Target, the cystatin domain-containing protein from Nicotiana attenuata: MRIARSGTSITGSGMRARLGFDISVHPGASFMASIAQLRSYLKNPKEKQIYTELCNLVIGIFNSQNPKEYEFVEIVKVNASFAAGTWFYFTFQARDTDDAVKIFQALVWDGINGTRKVEFCRLKKFIK

Starting design, a minibinder of 73 residues: DEGFALEVEIPDDYEGDIEGVRVDADLGPEVTAERRPDGTRILVARQRVPEPSEEADAAVRIFRRIKDVILAQ

Backbone model:
Amino acid sequence: MRIARSGTSITGSGMRARLGFDISVHPGASFMASIAQLRSYLKNPKEKQIYTELCNLVIGIFNSQNPKEYEFVEIVKVNASFAAGTWFYFTFQARDTDDAVKIFQALVWDGINGTRKVEFCRLKKFIK
Amino acid sequence: DEGFALEVEIPDDYEGDIEGVRVDADLGPEVTAERRPDGTRILVARQRVPEPSEEADAAVRIFRRIKDVILAQ
């Protein structure tokens, strides 16, 4: 997949999943070959609903694979990179049955062919 | 115009018919099915250059629209 501007094609080298959650870079000059932060959902309820539904899918899968259950609370941030679809790098809050809020990181593929894959979902270390 | 163009490669294993795909410009960026010189099938969205802070959000909207078009086939 390539994203091009002004007649220039930028060929992506692939996903950088490990580093994509910590990027808070403004999606300035060269976002097309890298991971960029999404912001429009902060003011667009339809987009927020779409991302929230993906986070609910993710936490549901996490709960099915782990002894402790969590309920989604809120999106912290969303980053994305692009191929024949979108890799979403979600950072979100979810609450456990003991009412403790934890931060999760999830990498989700949303393909243009309708395929969807949760690559992983993991707890981020809670910082006091 | 020499504006912002997003190219999305269609996987070789995709079996749907996407040739002739068009998106109404009033509902979003124009999307057309094209081929690169090497024969690779692509969907191309062309639009005015968005503000740098909006480029990623614009790309997500284009991929979502492309997905909607493909799934409607």

The binder's second helix lay across a site that combined hydrophobic target side chains (Phe31, Leu38, Phe82 and Ile112), a polar stretch at Arg39 and Ser40, and the acidic Glu47 and Asp110. Its first strand added further contacts. Every structure and outcome described here reflects a computed view of the interface, not a laboratory measurement.

Step 1, Lys67Tyr, replaced a helix lysine that formed a salt bridge with target Asp110, touched Ile112 and Gly114, and lay near the like charge of Arg116. The predicted result was a regression from the starting design. The variant could not be placed reliably, but loss of the charge pair was a plausible cause.

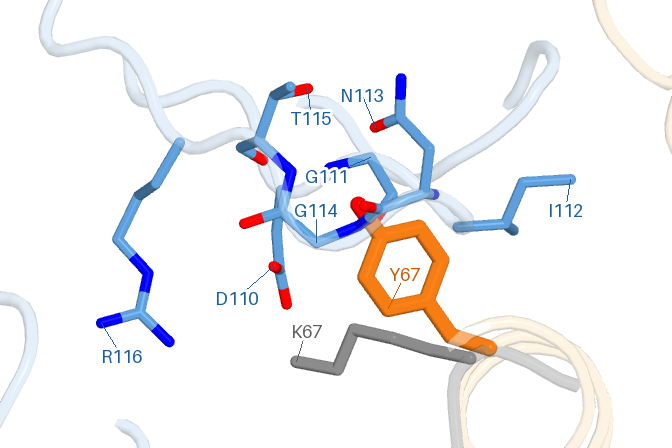
Lys67Tyr overlaid on the earlier pose, with the old side chain in gray, the new one in orange, and target residues including Asp110, Ile112 and Arg116 in blue. Dashes in these pictures mark polar contacts in a single prediction; the text counts only contacts that most of the models share.

Step 2, Arg64Val, removed a helix arginine that paired with target Glu47 and rested against Ile50. In the prediction, the mutation appeared to impair binding. The new contacts were uncertain; valine, short, uncharged and a poor helix former, probably replaced neither interaction.

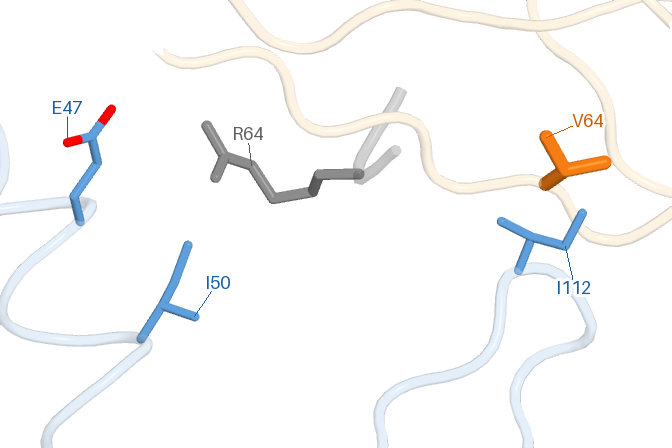
Arg64Val overlaid on the earlier pose, with target Glu47, Ile50 and Ile112.

Step 3, Asp57Gln, changed a residue near the start of the helix. The aspartate lay against target Leu38, Arg39 and Ser40 and hydrogen-bonded to the backbone of the latter two and to the Ser40 side chain, although it sat near the like-charged Glu47. Bearing glutamine, the binder was predicted to bind less strongly. No dependable pose emerged, and the longer, neutral side chain may have fitted those hydrogen bonds poorly.

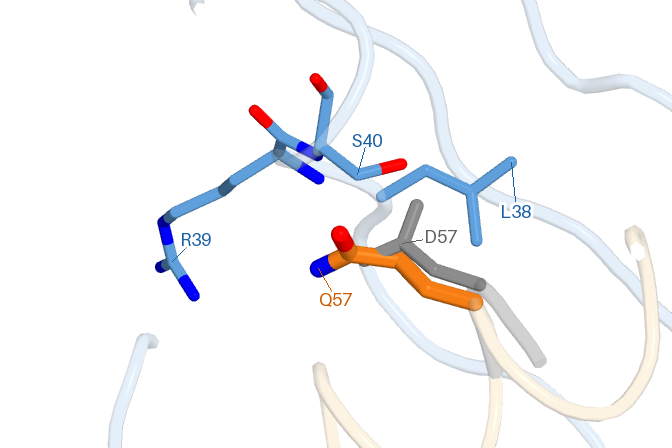
Asp57Gln beside target Leu38, Arg39 and Ser40.

Step 4, Asp57Glu, kept the charge of the residue bonded to target Arg39 and Ser40 and lengthened it by one methylene. The computed outcome fell below the starting design. The geometry was unresolved, but the result suggested that charge was insufficient without the matching reach.

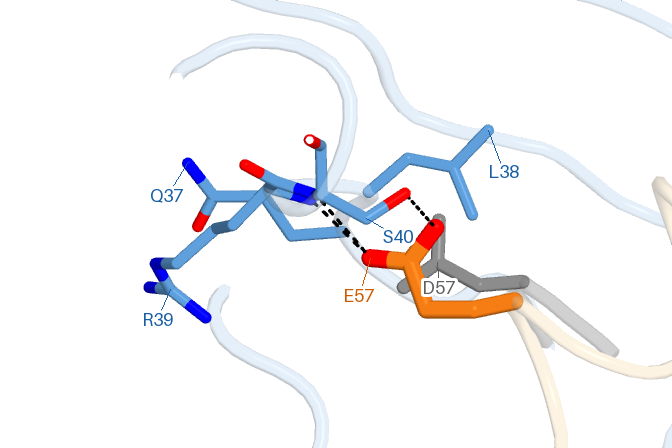
Asp57Glu beside target Gln37 through Ser40.

Step 5, Lys67His, put an imidazole in place of the amine that paired with target Asp110. This appeared to weaken modelled binding. The binder's position was uncertain. Like tyrosine, a mostly neutral histidine would be unlikely to sustain the salt bridge.

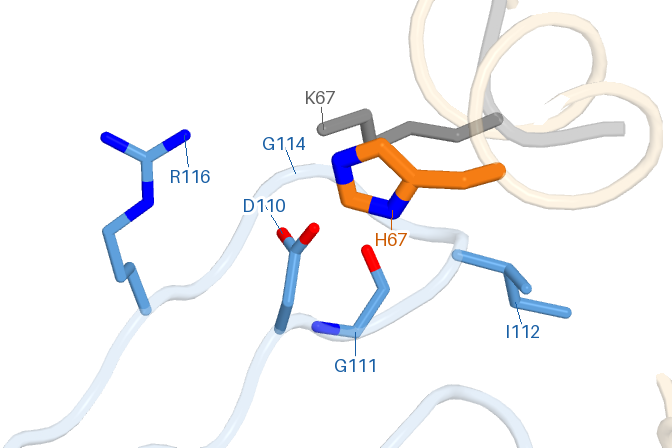
Lys67His overlaid on the earlier pose, near target Asp110, Ile112 and Arg116.

Step 6, Phe4Glu, exchanged a first-strand ring that contacted target Phe31 for a carboxylate. With this mutation, the binder was expected to hold the target less tightly. No trustworthy contacts could be read, though a charged group would presumably be a poor partner for an aromatic surface.

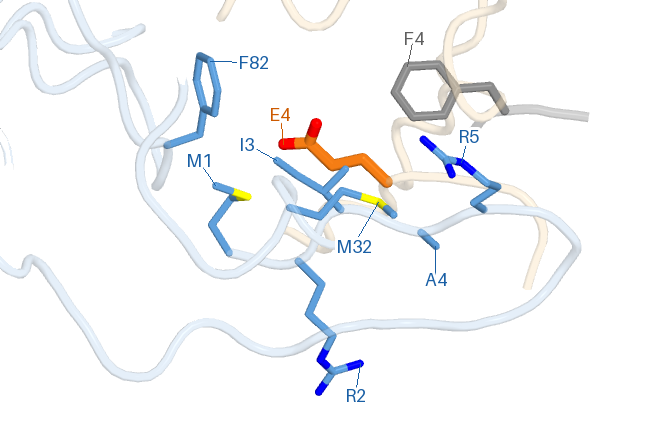
Phe4Glu overlaid on the earlier pose, with target Met1 through Arg5, Met32 and Phe82.

Step 7, Ala56Leu, enlarged a helix residue that only grazed target Phe31, Ala36, Gln37, Leu38 and Phe82. The prediction was a regression from the starting design. The variant had no well-defined pose, and leucine may have been too bulky for the space.

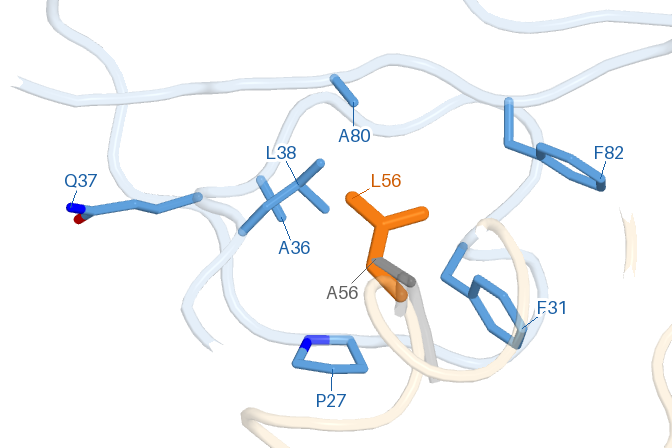
Ala56Leu among target residues including Phe31, Ala36, Leu38 and Phe82.

Step 8, Asp57Asn, preserved the size of the side chain bonded to target Arg39 and Ser40 while removing its charge. It appeared to impair predicted binding. The new arrangement was unclear, but an amide probably accepts hydrogen bonds from this stretch less well than a carboxylate.

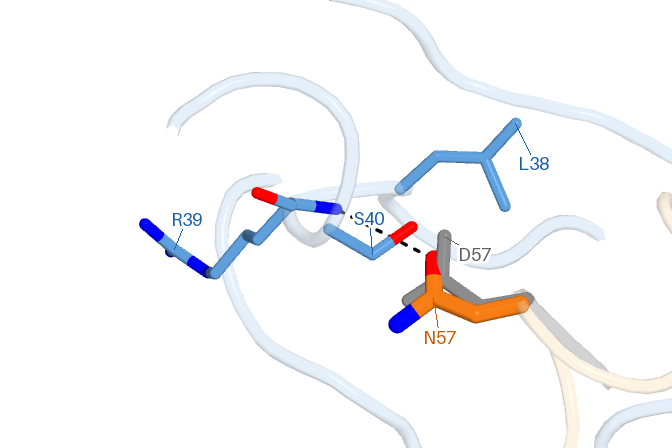
Asp57Asn beside target Leu38, Arg39 and Ser40.

Step 9, Ile66Gln, placed a polar group at a helix position that leaned on target Ile112. Carrying glutamine, the binder had weaker computed binding. Its placement was unreliable, and the likely cost was the hydrophobic contact between the two isoleucines.

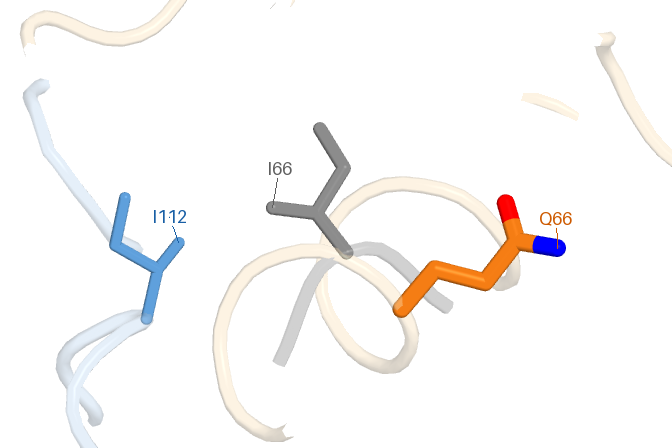
Ile66Gln overlaid on the earlier pose, with target Ile112.

Step 10, Phe4Glu/Asp57Glu, altered both the ring touching target Phe31 and the aspartate bonded to Arg39 and Ser40. The pair was predicted to be worse than the starting design. No firm pose was obtained. Each mutation had been unfavorable alone, and nothing suggested that one compensated for the other.

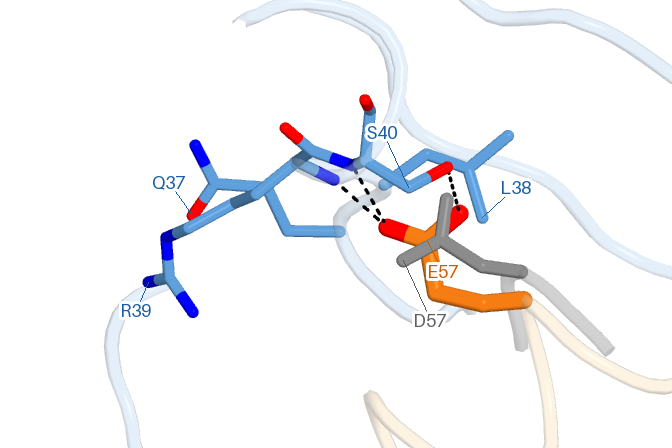
Asp57Glu in the double mutant, beside target Gln37 through Ser40.

Step 11, Asp57Pro, put a rigid ring at the position facing target Leu38, Arg39 and Ser40. The mutation appeared to reduce modelled binding. Its contacts remained undetermined, but proline has no side-chain hydrogen-bond acceptor, which probably accounted for the decline.

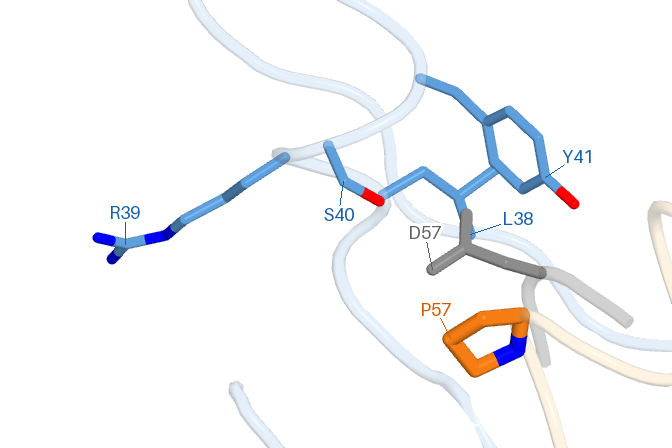
Asp57Pro beside target Leu38 through Tyr41.

Step 12, Ala56Pro, placed proline one position earlier, where alanine had brushed target Phe31, Ala36 through Leu38, and Phe82. Bearing this mutation, the binder was predicted to bind far more strongly, and it became the best design so far. Pro56 settled against target Ala36 and the pose shifted. Binder Leu6, Phe63 and Leu71 gained contacts with target Met1, Gly111 and Asn113, respectively, while Phe63 left target Phe82. Proline often suits the first turn of a helix, and it may have stiffened the backbone beside binder Asp57 without the bulk of leucine.

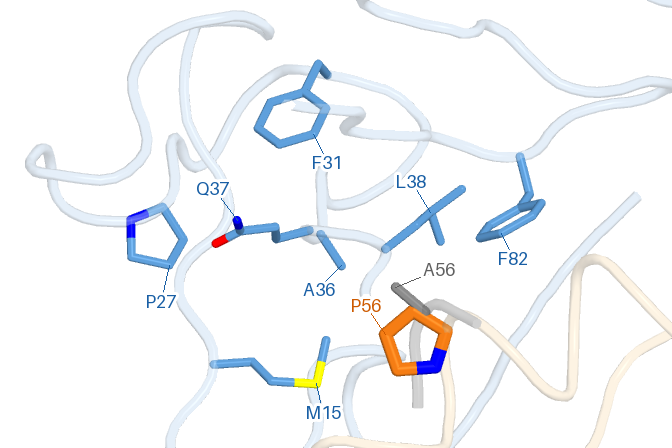
Ala56Pro among target residues including Phe31, Ala36, Leu38 and Phe82.

Step 13 added Glu2His to the Pro56 design, replacing a first-strand glutamate in marginal contact with target Arg5. The computed outcome was an improvement on the best design so far, and the mutation was kept. His2 made no persistent contact, but the pose moved again. Binder Phe63 picked up target Phe82 and Ala83, while binder Phe4 and Leu6 lost target Ile3 and Met1, and binder Glu7 lost a backbone hydrogen bond to target Arg2. Any benefit was probably indirect, since the histidine's own contacts did not explain it.

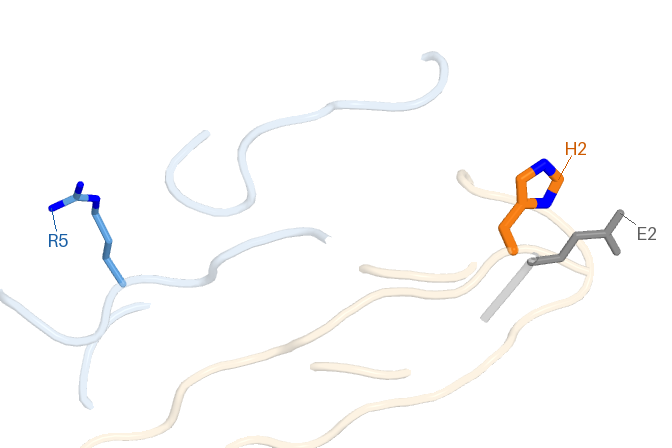
Glu2His with target Arg5.

Step 14, Glu55Asp/Asp57Tyr, shortened a helix glutamate that by then formed a salt bridge with target Arg2, and replaced the aspartate bonded to target Arg39 and Ser40 with an aromatic residue. The pair appeared to impair predicted binding severely and was dropped. The variant could not be positioned with confidence. Loss of the aspartate's hydrogen bonds would fit the earlier steps, but the two effects could not be separated.

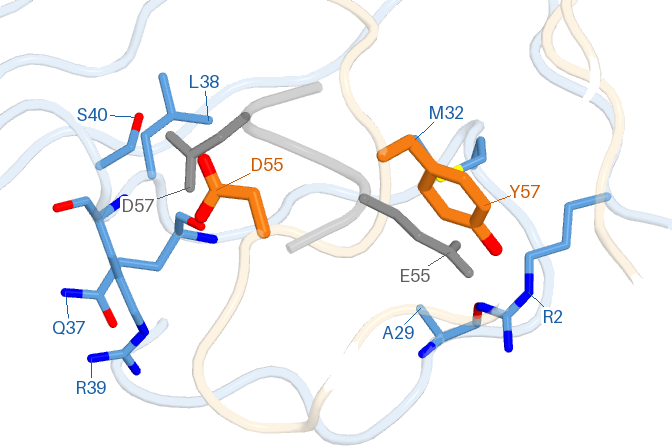
Glu55Asp/Asp57Tyr overlaid on the earlier pose, near target Arg2, Met32 and Gln37 through Ser40.

Step 15, Arg36Leu, changed a residue of the binder's second strand that had no lasting contact with the target. With leucine there, the binder was expected to bind less strongly than the best design so far, so arginine stayed. Leu36 likewise did not engage the target. Binder Leu71 gained target Asn113 and binder Phe63 lost target Ala83, changes that offered no clear explanation.

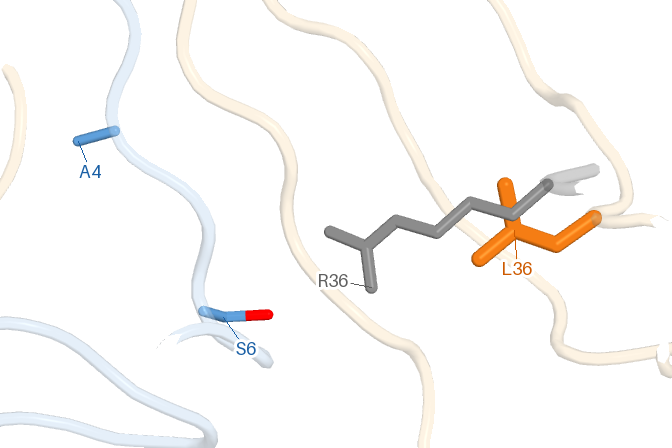
Arg36Leu with target Ala4 and Ser6.

Step 16, Gly3Ala/Phe63Met, changed a first-strand glycine without stable target contacts and a helix phenylalanine that lay against target Phe82, Ala83, Gly85 and Ile112. The prediction improved on the best design so far, and both mutations were carried forward. Ala3 found no regular partner, and Met63 retained target Phe82 and Gly85. Binder Phe4, Leu6 and Glu9 gained target Phe31, Phe82 and Ala84, respectively, while binder Val60 lost target Phe88. Flexible methionine may have let the strand approach, or alanine may have steadied it; neither was tested alone.

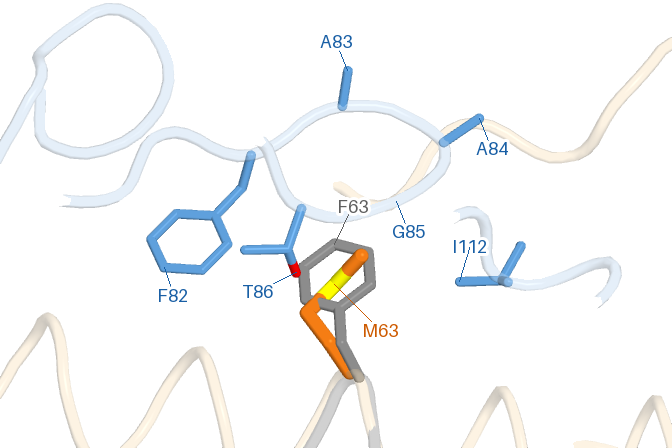
Phe63Met with target Phe82 through Thr86 and Ile112.

Step 17, Asp57Phe, substituted a hydrophobic ring for the aspartate that still hydrogen-bonded to target Arg39 and Ser40. It appeared to weaken modelled binding greatly and was not kept. Phe57 touched target Leu38 and Tyr41 in a shifted pose, without the aspartate's hydrogen bonds. Binder Ala3 met target Met1, and binder Ala5 formed backbone hydrogen bonds with target Arg2 and Ala4. However, binder Phe4 and Glu55 lost target Phe31, and binder Leu6 lost target Met32. The new contacts apparently could not make up for the polar anchor.

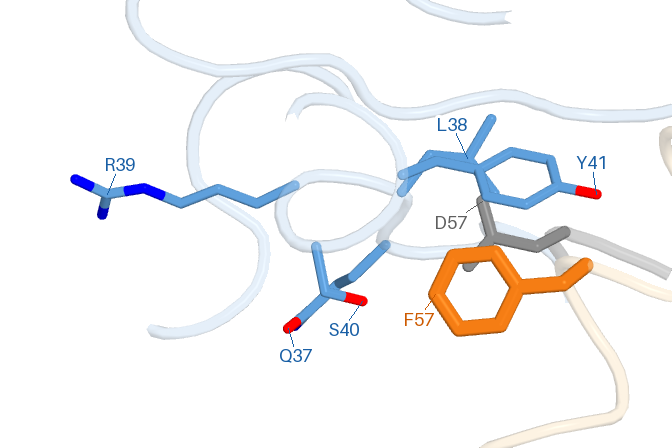
Asp57Phe beside target Gln37 through Tyr41.

The best design overall, Glu2His/Gly3Ala/Ala56Pro/Phe63Met, had a confidently modelled interface and was predicted to be far better than the start: DHAFALEVEIPDDYEGDIEGVRVDADLGPEVTAERRPDGTRILVARQRVPEPSEEPDAAVRIMRRIKDVILAQ

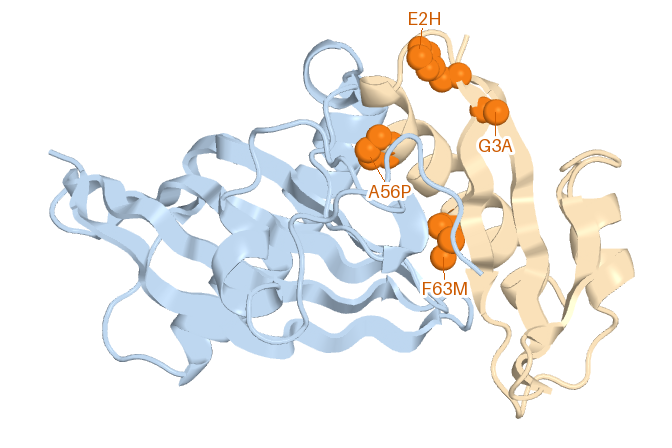
The final complex, with the target in pale blue, the binder in pale orange, and the side chains of Glu2His/Gly3Ala/Ala56Pro/Phe63Met as orange spheres.

Against this target, the predictions favored a binder helix anchored by aspartate at position 57, whose short carboxylate hydrogen-bonded to target Arg39 and Ser40. They favored proline just before it, against target Phe31 and Ala36, which gave the largest gain. Long basic side chains suited the acidic parts of the site: in the final design, binder Arg61 paired with target Glu47 and binder Lys67 with target Asp110, while binder Arg64 lay on target Ile50.

Hydrophobic residues carried much of the remainder, with binder Phe4 on target Phe31, binder Leu6, Ala59, Val60 and Met63 around target Phe82, and binder Ile66 and Ile70 on target Ile112. Binder His2 was favored without a direct contact, and Met63 was supported only together with Ala3. The predictions argued against changing the length or charge of binder Asp57, placing a residue as bulky as leucine at 56, removing the positive charge at 36, 64 or 67, and making position 4 or 66 polar.